Reading a nanobody interface with a YlxM family protein

The surface this nanobody covers is a mostly helical patch of the YlxM family DNA-binding protein from Galactobacillus timonensis, where tyrosine rings lie among charged and polar side chains.

Target sequence: MMLDKITANALLDYYGNLLTERQRTLCRYYFEEDLSYQEIAENEGISRTAVYDTISVSRTQLENYESVLHLYGNAQRRNALYEALDNATTDPAVKNIVNQLRKIETEGE

Starting nanobody: DVQLVESGGGLVQPGGSLRLSCAASESPLSGYDMAWYRQGPGEQRELVAVIDIFGNTDYADSVKGRFTISRDNAKNMVYLLMSNLRPEDTAVYYCNRNVNGPWGQGTQVTVSS

The predicted pose of the binder on its target:
């Protein structure tokens, strides 16, 4: 379980709807807004222990979803291949196809 | 599954120090955030200290400046150094990797004159 905040936010973008609303809210405070456990606890009117426990469970769930579904890892691999294709060609038709593929990766955001 | 064994507890006078150890087996602790919790008589389990995979730490306000969490990934160990102990620190102390389990048996810390 190796989640930096950038990776955690990416996983939340892919899998956040599989978490409860409470889980998403606390995780976004912690990973996106960079609030401390104590600050989150004060904002939400719950104990610091409850905040940490909820975020800890959520991290495990996000890691499990990615370990099965690979949406984040496969997107990273595809984007690396798009970059390699773009660098390997000067053909405008091929570059246009690469651009269309890149647009697919960001649709639905 | 990881197996966690806490040790290092005991009876200590106010102002004293103890070093708790958490030994893990069956699974490495590297790659996981680790935490110490405590549970006093008739109380709910309380988060005391956290150390993440990058070495960043977080502490309950009641223990800041007195407790230090650390990890030794090569030895698969997590530690809690407790200084300037007070009677209200009396509790069973647990290390934990995942709140849904498994939990160890804990180690009793008693601070009494």
């Amino acid at each position: 379980m190796m989640l930096d905040k950038i990776t955690a936010n990416a996983l939340l973008d892919y899998y956040g709807n599989l978490l409860t609303e409470r889980q998403r809210t606390l995780c976004r405070y912690y990973f996106e807004e960079d609030l401390s456990y104590q600050e989150i606890a004060e904002n939400e009117g719950i104990s610091r222990t409850a905040v940490y426990d909820t975020i800890s469970v959520s991290r495990t769930q996000l890691e499990n979803y990615e370990s099965v579904l690979h949406l984040y890892g496969n997107a990273q691999r595809r984007n690396a291949l798009y970059e390699a294709l773009d660098n390997a060609t000067t053909d405008p038709a091929v570059k246009n196809i690469v651009n269309q593929l890149r647009k697919i990766e960001t649709e639905g955001e | 599954d990881v197996q966690l064994v806490e040790s290092g507890g005991g009876l200590v006078q106010p102002g004293g120090s103890l070093r708790l150890s958490c030994a893990a087996s069956e699974s490495p602790l590297s790659g996981y955030d680790m935490a110490w919790y405590r549970q006093g008589p008739g109380e709910q389990r309380e988060l005391v200290a956290v150390i993440d995979i990058f070495g960043n730490t977080d502490y309950a306000d009641s223990v800041k400046g007195r407790f230090t969490i650390s990890r030794d990934n090569a030895k698969n160990m997590v530690y809690l150094l407790m200084s300037n102990l007070r009677p209200e620190d009396t509790a069973v102390y647990y290390c934990n990797r995942n709140v849904n389990g498994p939990w160890g048996q804990g180690t009793q810390v008693t601070v009494s004159s």

Every structure and outcome here is a computer prediction, not a measurement. Residues are numbered sequentially along each chain, without an antibody numbering scheme.

In the starting model, the binder's A35, Y37, L47 and V50 gather around target Y52. Salt bridges join binder D33 to target R59 and binder D58 to target R48, while the binder's Y32, I53 and F54 rest against the target's N-terminal end. Each variant makes one replacement in the parent sequence, meaning the best design so far, and is carried forward only if it ranks higher.

The backbone of binder Y59, in CDR2, forms a hydrogen bond with target R48. What follows from changing Y to N at position 59?

Result: The variant ranks lower than the parent sequence, and its placement on the target is uncertain. Asparagine has the same backbone atoms, so the tyrosine ring may help hold this stretch in position.

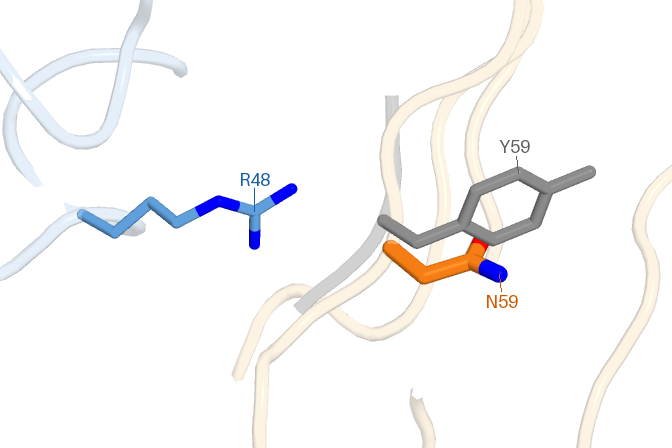
Y to N at binder position 59 beside target R48, with the old side chain in gray, the new one in orange and the target in blue. Throughout, dashed lines are the polar contacts of just the one model drawn; the text counts only contacts that most of the models share.

In CDR3, binder N100 only grazes target V57. How does N to P at position 100 fare?

Result: It ranks far lower, and no reliable complex emerges. Proline restricts the backbone and lacks an amide hydrogen, which could distort the loop.

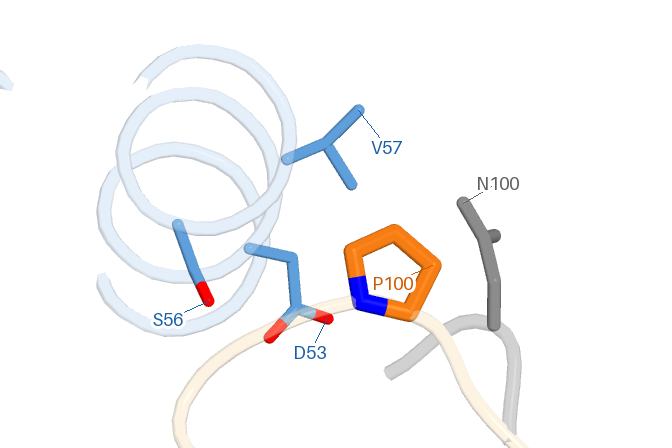
N to P at position 100, superimposed on the parent's pose, with target D53, S56 and V57.

Nearby, binder N98 has no lasting contact with the target. Does N to G at position 98 make a difference?

Result: This variant ranks lower and cannot be placed with confidence. Contacts do not explain why, though glycine may loosen CDR3.

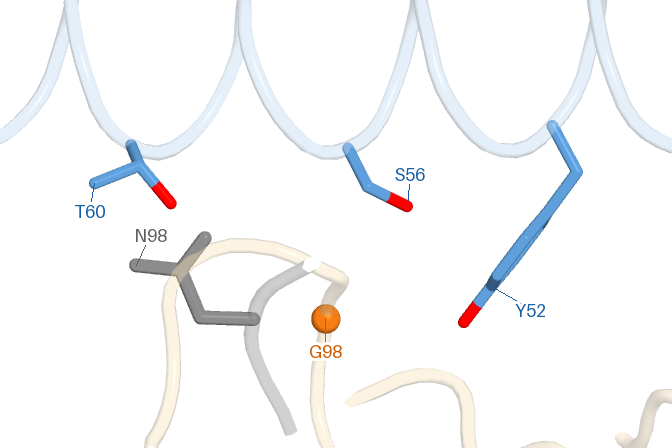
N to G at position 98, with target Y52, S56 and T60.

Back at binder N100, with its light touch on target V57, what does N to Y at position 100 do?

Result: Tyrosine ranks far lower, leaving the binding arrangement unresolved. Since both proline and a large aromatic residue do poorly, asparagine may suit the loop's local shape.

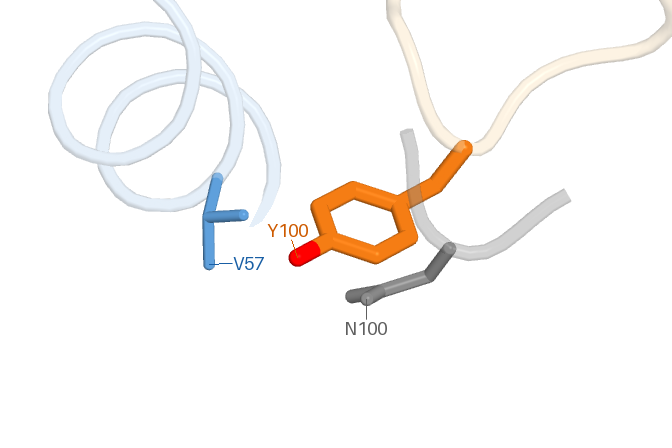
N to Y at position 100, with target V57.

The ring of binder F54, in CDR2, lies against target D4. What is the effect of F to A at position 54?

Result: The variant ranks higher and becomes the parent sequence. A54 makes no consistent contact with the target. A hydrophobic ring is a poor partner for a charged aspartate, so removing it may let the rest of the interface settle more comfortably.

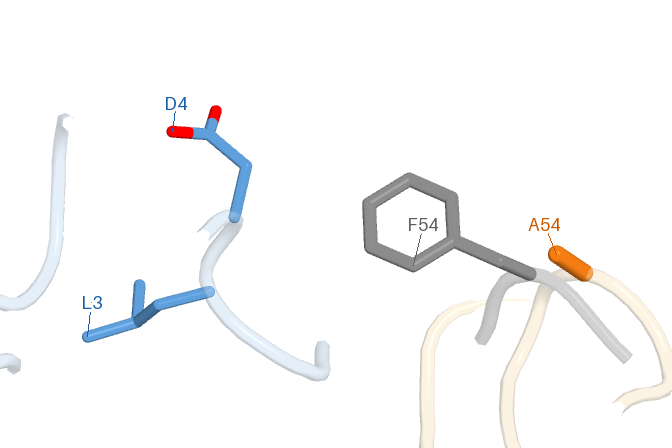
F to A at position 54, with target L3 and D4.

With A54 in place, binder Y32 in CDR1 no longer keeps a steady hold on the target. Where does Y to W at position 32 rank?

Result: It ranks lower than the new parent sequence. W32 merely brushes target M1, so the larger ring probably adds bulk without burying much useful surface.

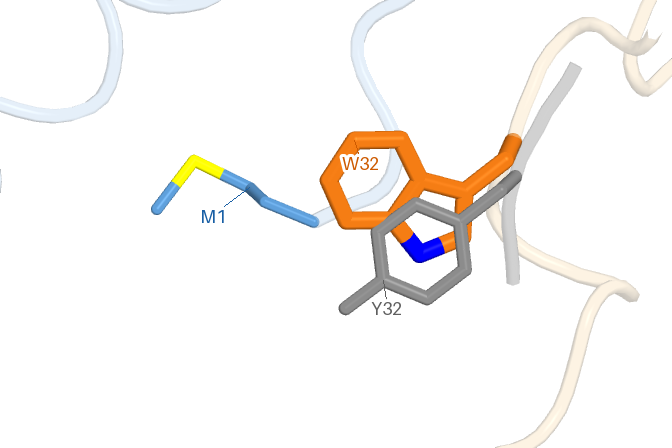
Y to W at position 32, with target M1.

Binder D33, also in CDR1, forms a salt bridge with target R59. What happens with D to N at position 33?

Result: The design ranks far lower, with no dependable placement. Asparagine is nearly the same size as aspartate but neutral, which points to the negative charge as the important feature.

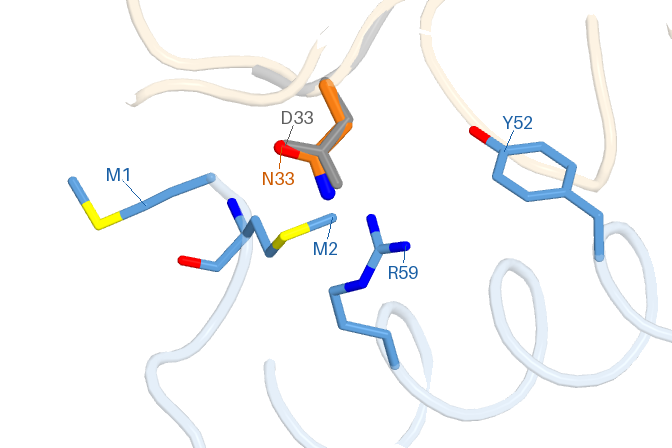
D to N at position 33, superimposed on the parent's pose, with target M1, M2, Y52 and R59.

Serine offers a short hydroxyl side chain where binder D33 pairs with target R59. How does D to S at position 33 compare?

Result: Serine also ranks far lower, and the complex is poorly defined. A hydroxyl can accept a hydrogen bond, but it apparently cannot stand in for the carboxylate.

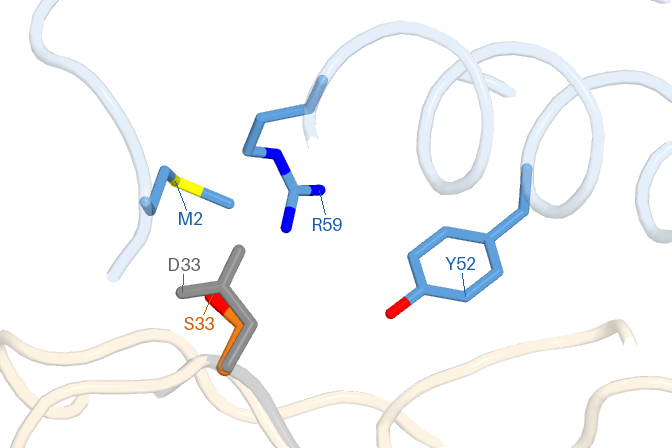
D to S at position 33, superimposed on the parent's pose, with target M2, Y52 and R59.

Isoleucine puts a branched hydrocarbon in place of the same aspartate opposite target R59. What comes of D to I at position 33?

Result: The variant ranks far lower and finds no convincing position on the target. Isoleucine offers the arginine neither a countercharge nor a hydrogen bond, a likely reason for the drop.

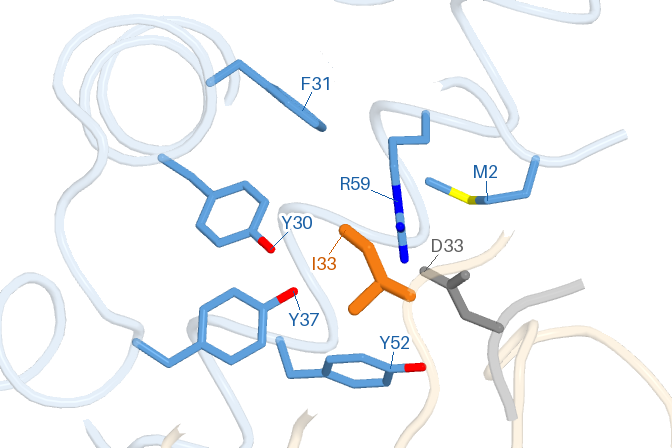
D to I at position 33, with target residues including Y37, Y52 and R59.

Histidine brings a polar ring to the site of that salt bridge with target R59. What about D to H at position 33?

Result: It ranks lower, though less severely than the other replacements here, so D33 stays. H33 hydrogen bonds to target R59 and lies against it, which may partly make up for the lost charge pairing.

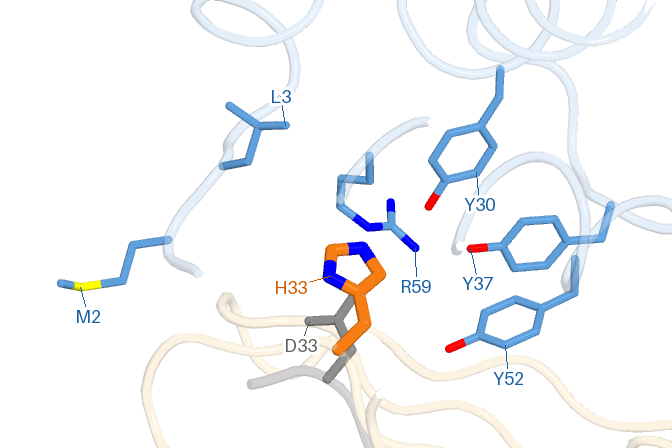
D to H at position 33, with target residues including M2, Y52 and R59.

Binder G31, in CDR1, has no regular partner on the target. How does the design respond to G to K at position 31?

Result: It ranks far lower, and its position on the target becomes doubtful. No lost contact accounts for this. The loop may need glycine's backbone freedom, or may not accommodate a long, positive side chain.

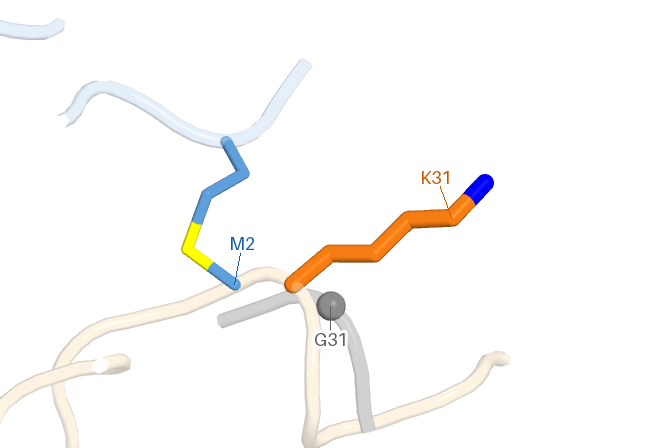
G to K at position 31, with target M2.

In CDR2, binder D58 sits against target Y37 and forms a salt bridge with target R48. What does D to N at position 58 bring?

Result: The amide ranks far lower, with no trustworthy arrangement of the complex. As at binder position 33, a similar shape without the charge seems insufficient opposite an arginine.

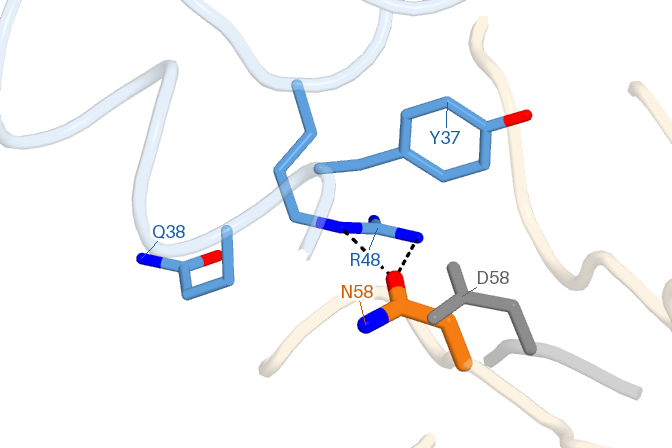
D to N at position 58, with target Y37, Q38 and R48.

Binder V50, at the start of CDR2, presses against target Y52. How does V to P at position 50 turn out?

Result: Proline ranks higher and joins A54 in the parent sequence. P50 keeps the contact with target Y52, and the backbone of binder V48 gains a hydrogen bond to target R48. The compact ring may preserve nonpolar packing while holding the neighboring backbone in a favorable shape.

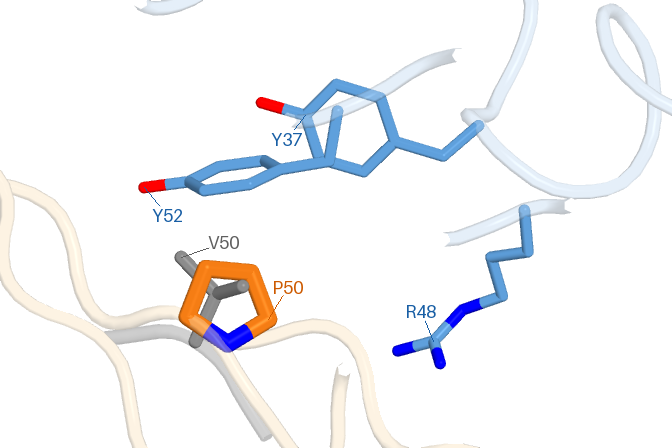
V to P at position 50, with target Y37, R48 and Y52.

In this parent sequence, binder D58 has a backbone hydrogen bond to target R48 as well as the salt bridge, and still leans on target Y37. What follows from D to S at position 58?

Result: The variant ranks lower. S58 hydrogen bonds to target R48, but the salt bridge and the packing against target Y37 are gone. A neutral hydrogen bond appears to replace only part of what aspartate supplies.

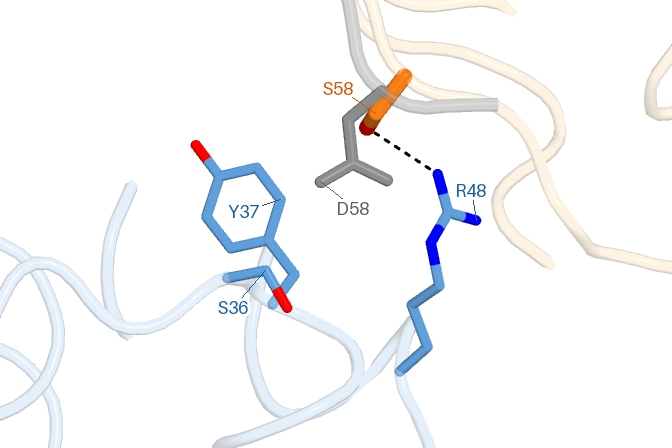
D to S at position 58, with target S36, Y37 and R48.

Binder V99, in CDR3, rests on target D53. What is the outcome of V to R at position 99?

Result: Arginine ranks lower. R99 still lies against target D53 but forms no salt bridge with it. Opposite charges need suitable geometry to pair, and the compact valine probably fits this spot better.

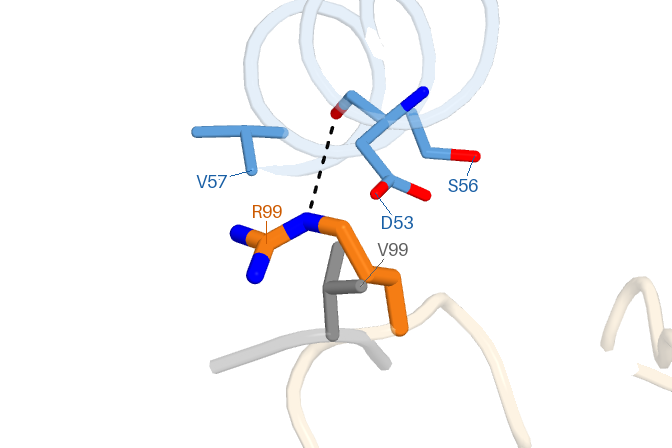
V to R at position 99, with target D53, S56 and V57.

Binder P50 lies against the ring of target Y52. Where does P to M at position 50 leave the design?

Result: It ranks far lower, and the model cannot place it with any assurance. Valine and proline are both compact, so methionine may be too long or too flexible for this space.

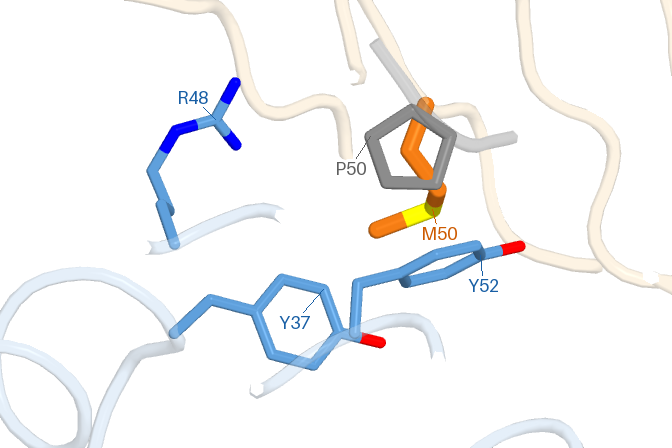
P to M at position 50, with target Y37, R48 and Y52.

The best design overall carries F to A at position 54 and V to P at position 50. It ranks far higher than the starting nanobody, and its interface is predicted with moderate confidence.

Final nanobody: DVQLVESGGGLVQPGGSLRLSCAASESPLSGYDMAWYRQGPGEQRELVAPIDIAGNTDYADSVKGRFTISRDNAKNMVYLLMSNLRPEDTAVYYCNRNVNGPWGQGTQVTVSS

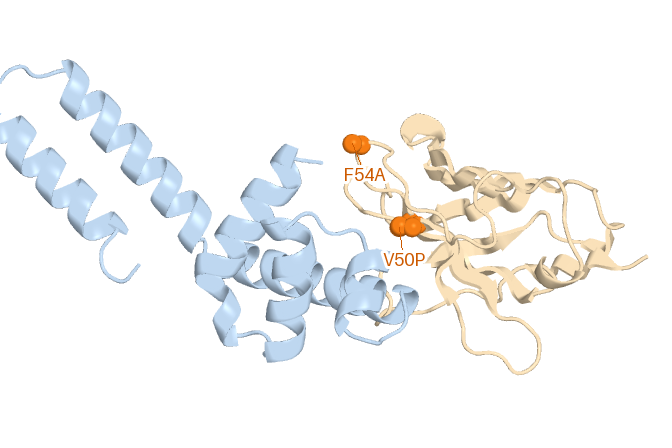
The whole final complex, with the target in pale blue, the binder in pale orange and the replaced side chains A54 and P50 as orange spheres.

Against this target, the predictions favor aspartates at binder positions 33 and 58, paired with target R59 and R48 respectively. They also favor compact nonpolar packing on target Y52, with proline the best residue tried at binder position 50, and valine over arginine at position 99 beside target D53.

The rest of the modelled interface comes from residues that were never varied. Binder A35, Y37 and L47 also pack around target Y52, and binder Y37 hydrogen bonds to target D53. Backbone hydrogen bonds link binder L47 to target R48 and T49, and binder V48 to target R48.

The predictions disfavor neutralizing either aspartate, a long side chain at binder position 50, and a bulky ring at 54, where alanine does better. They also favor leaving the binder's G31, Y32, Y59, N98 and N100 as they are, since a residue with little direct contact is not necessarily free to change.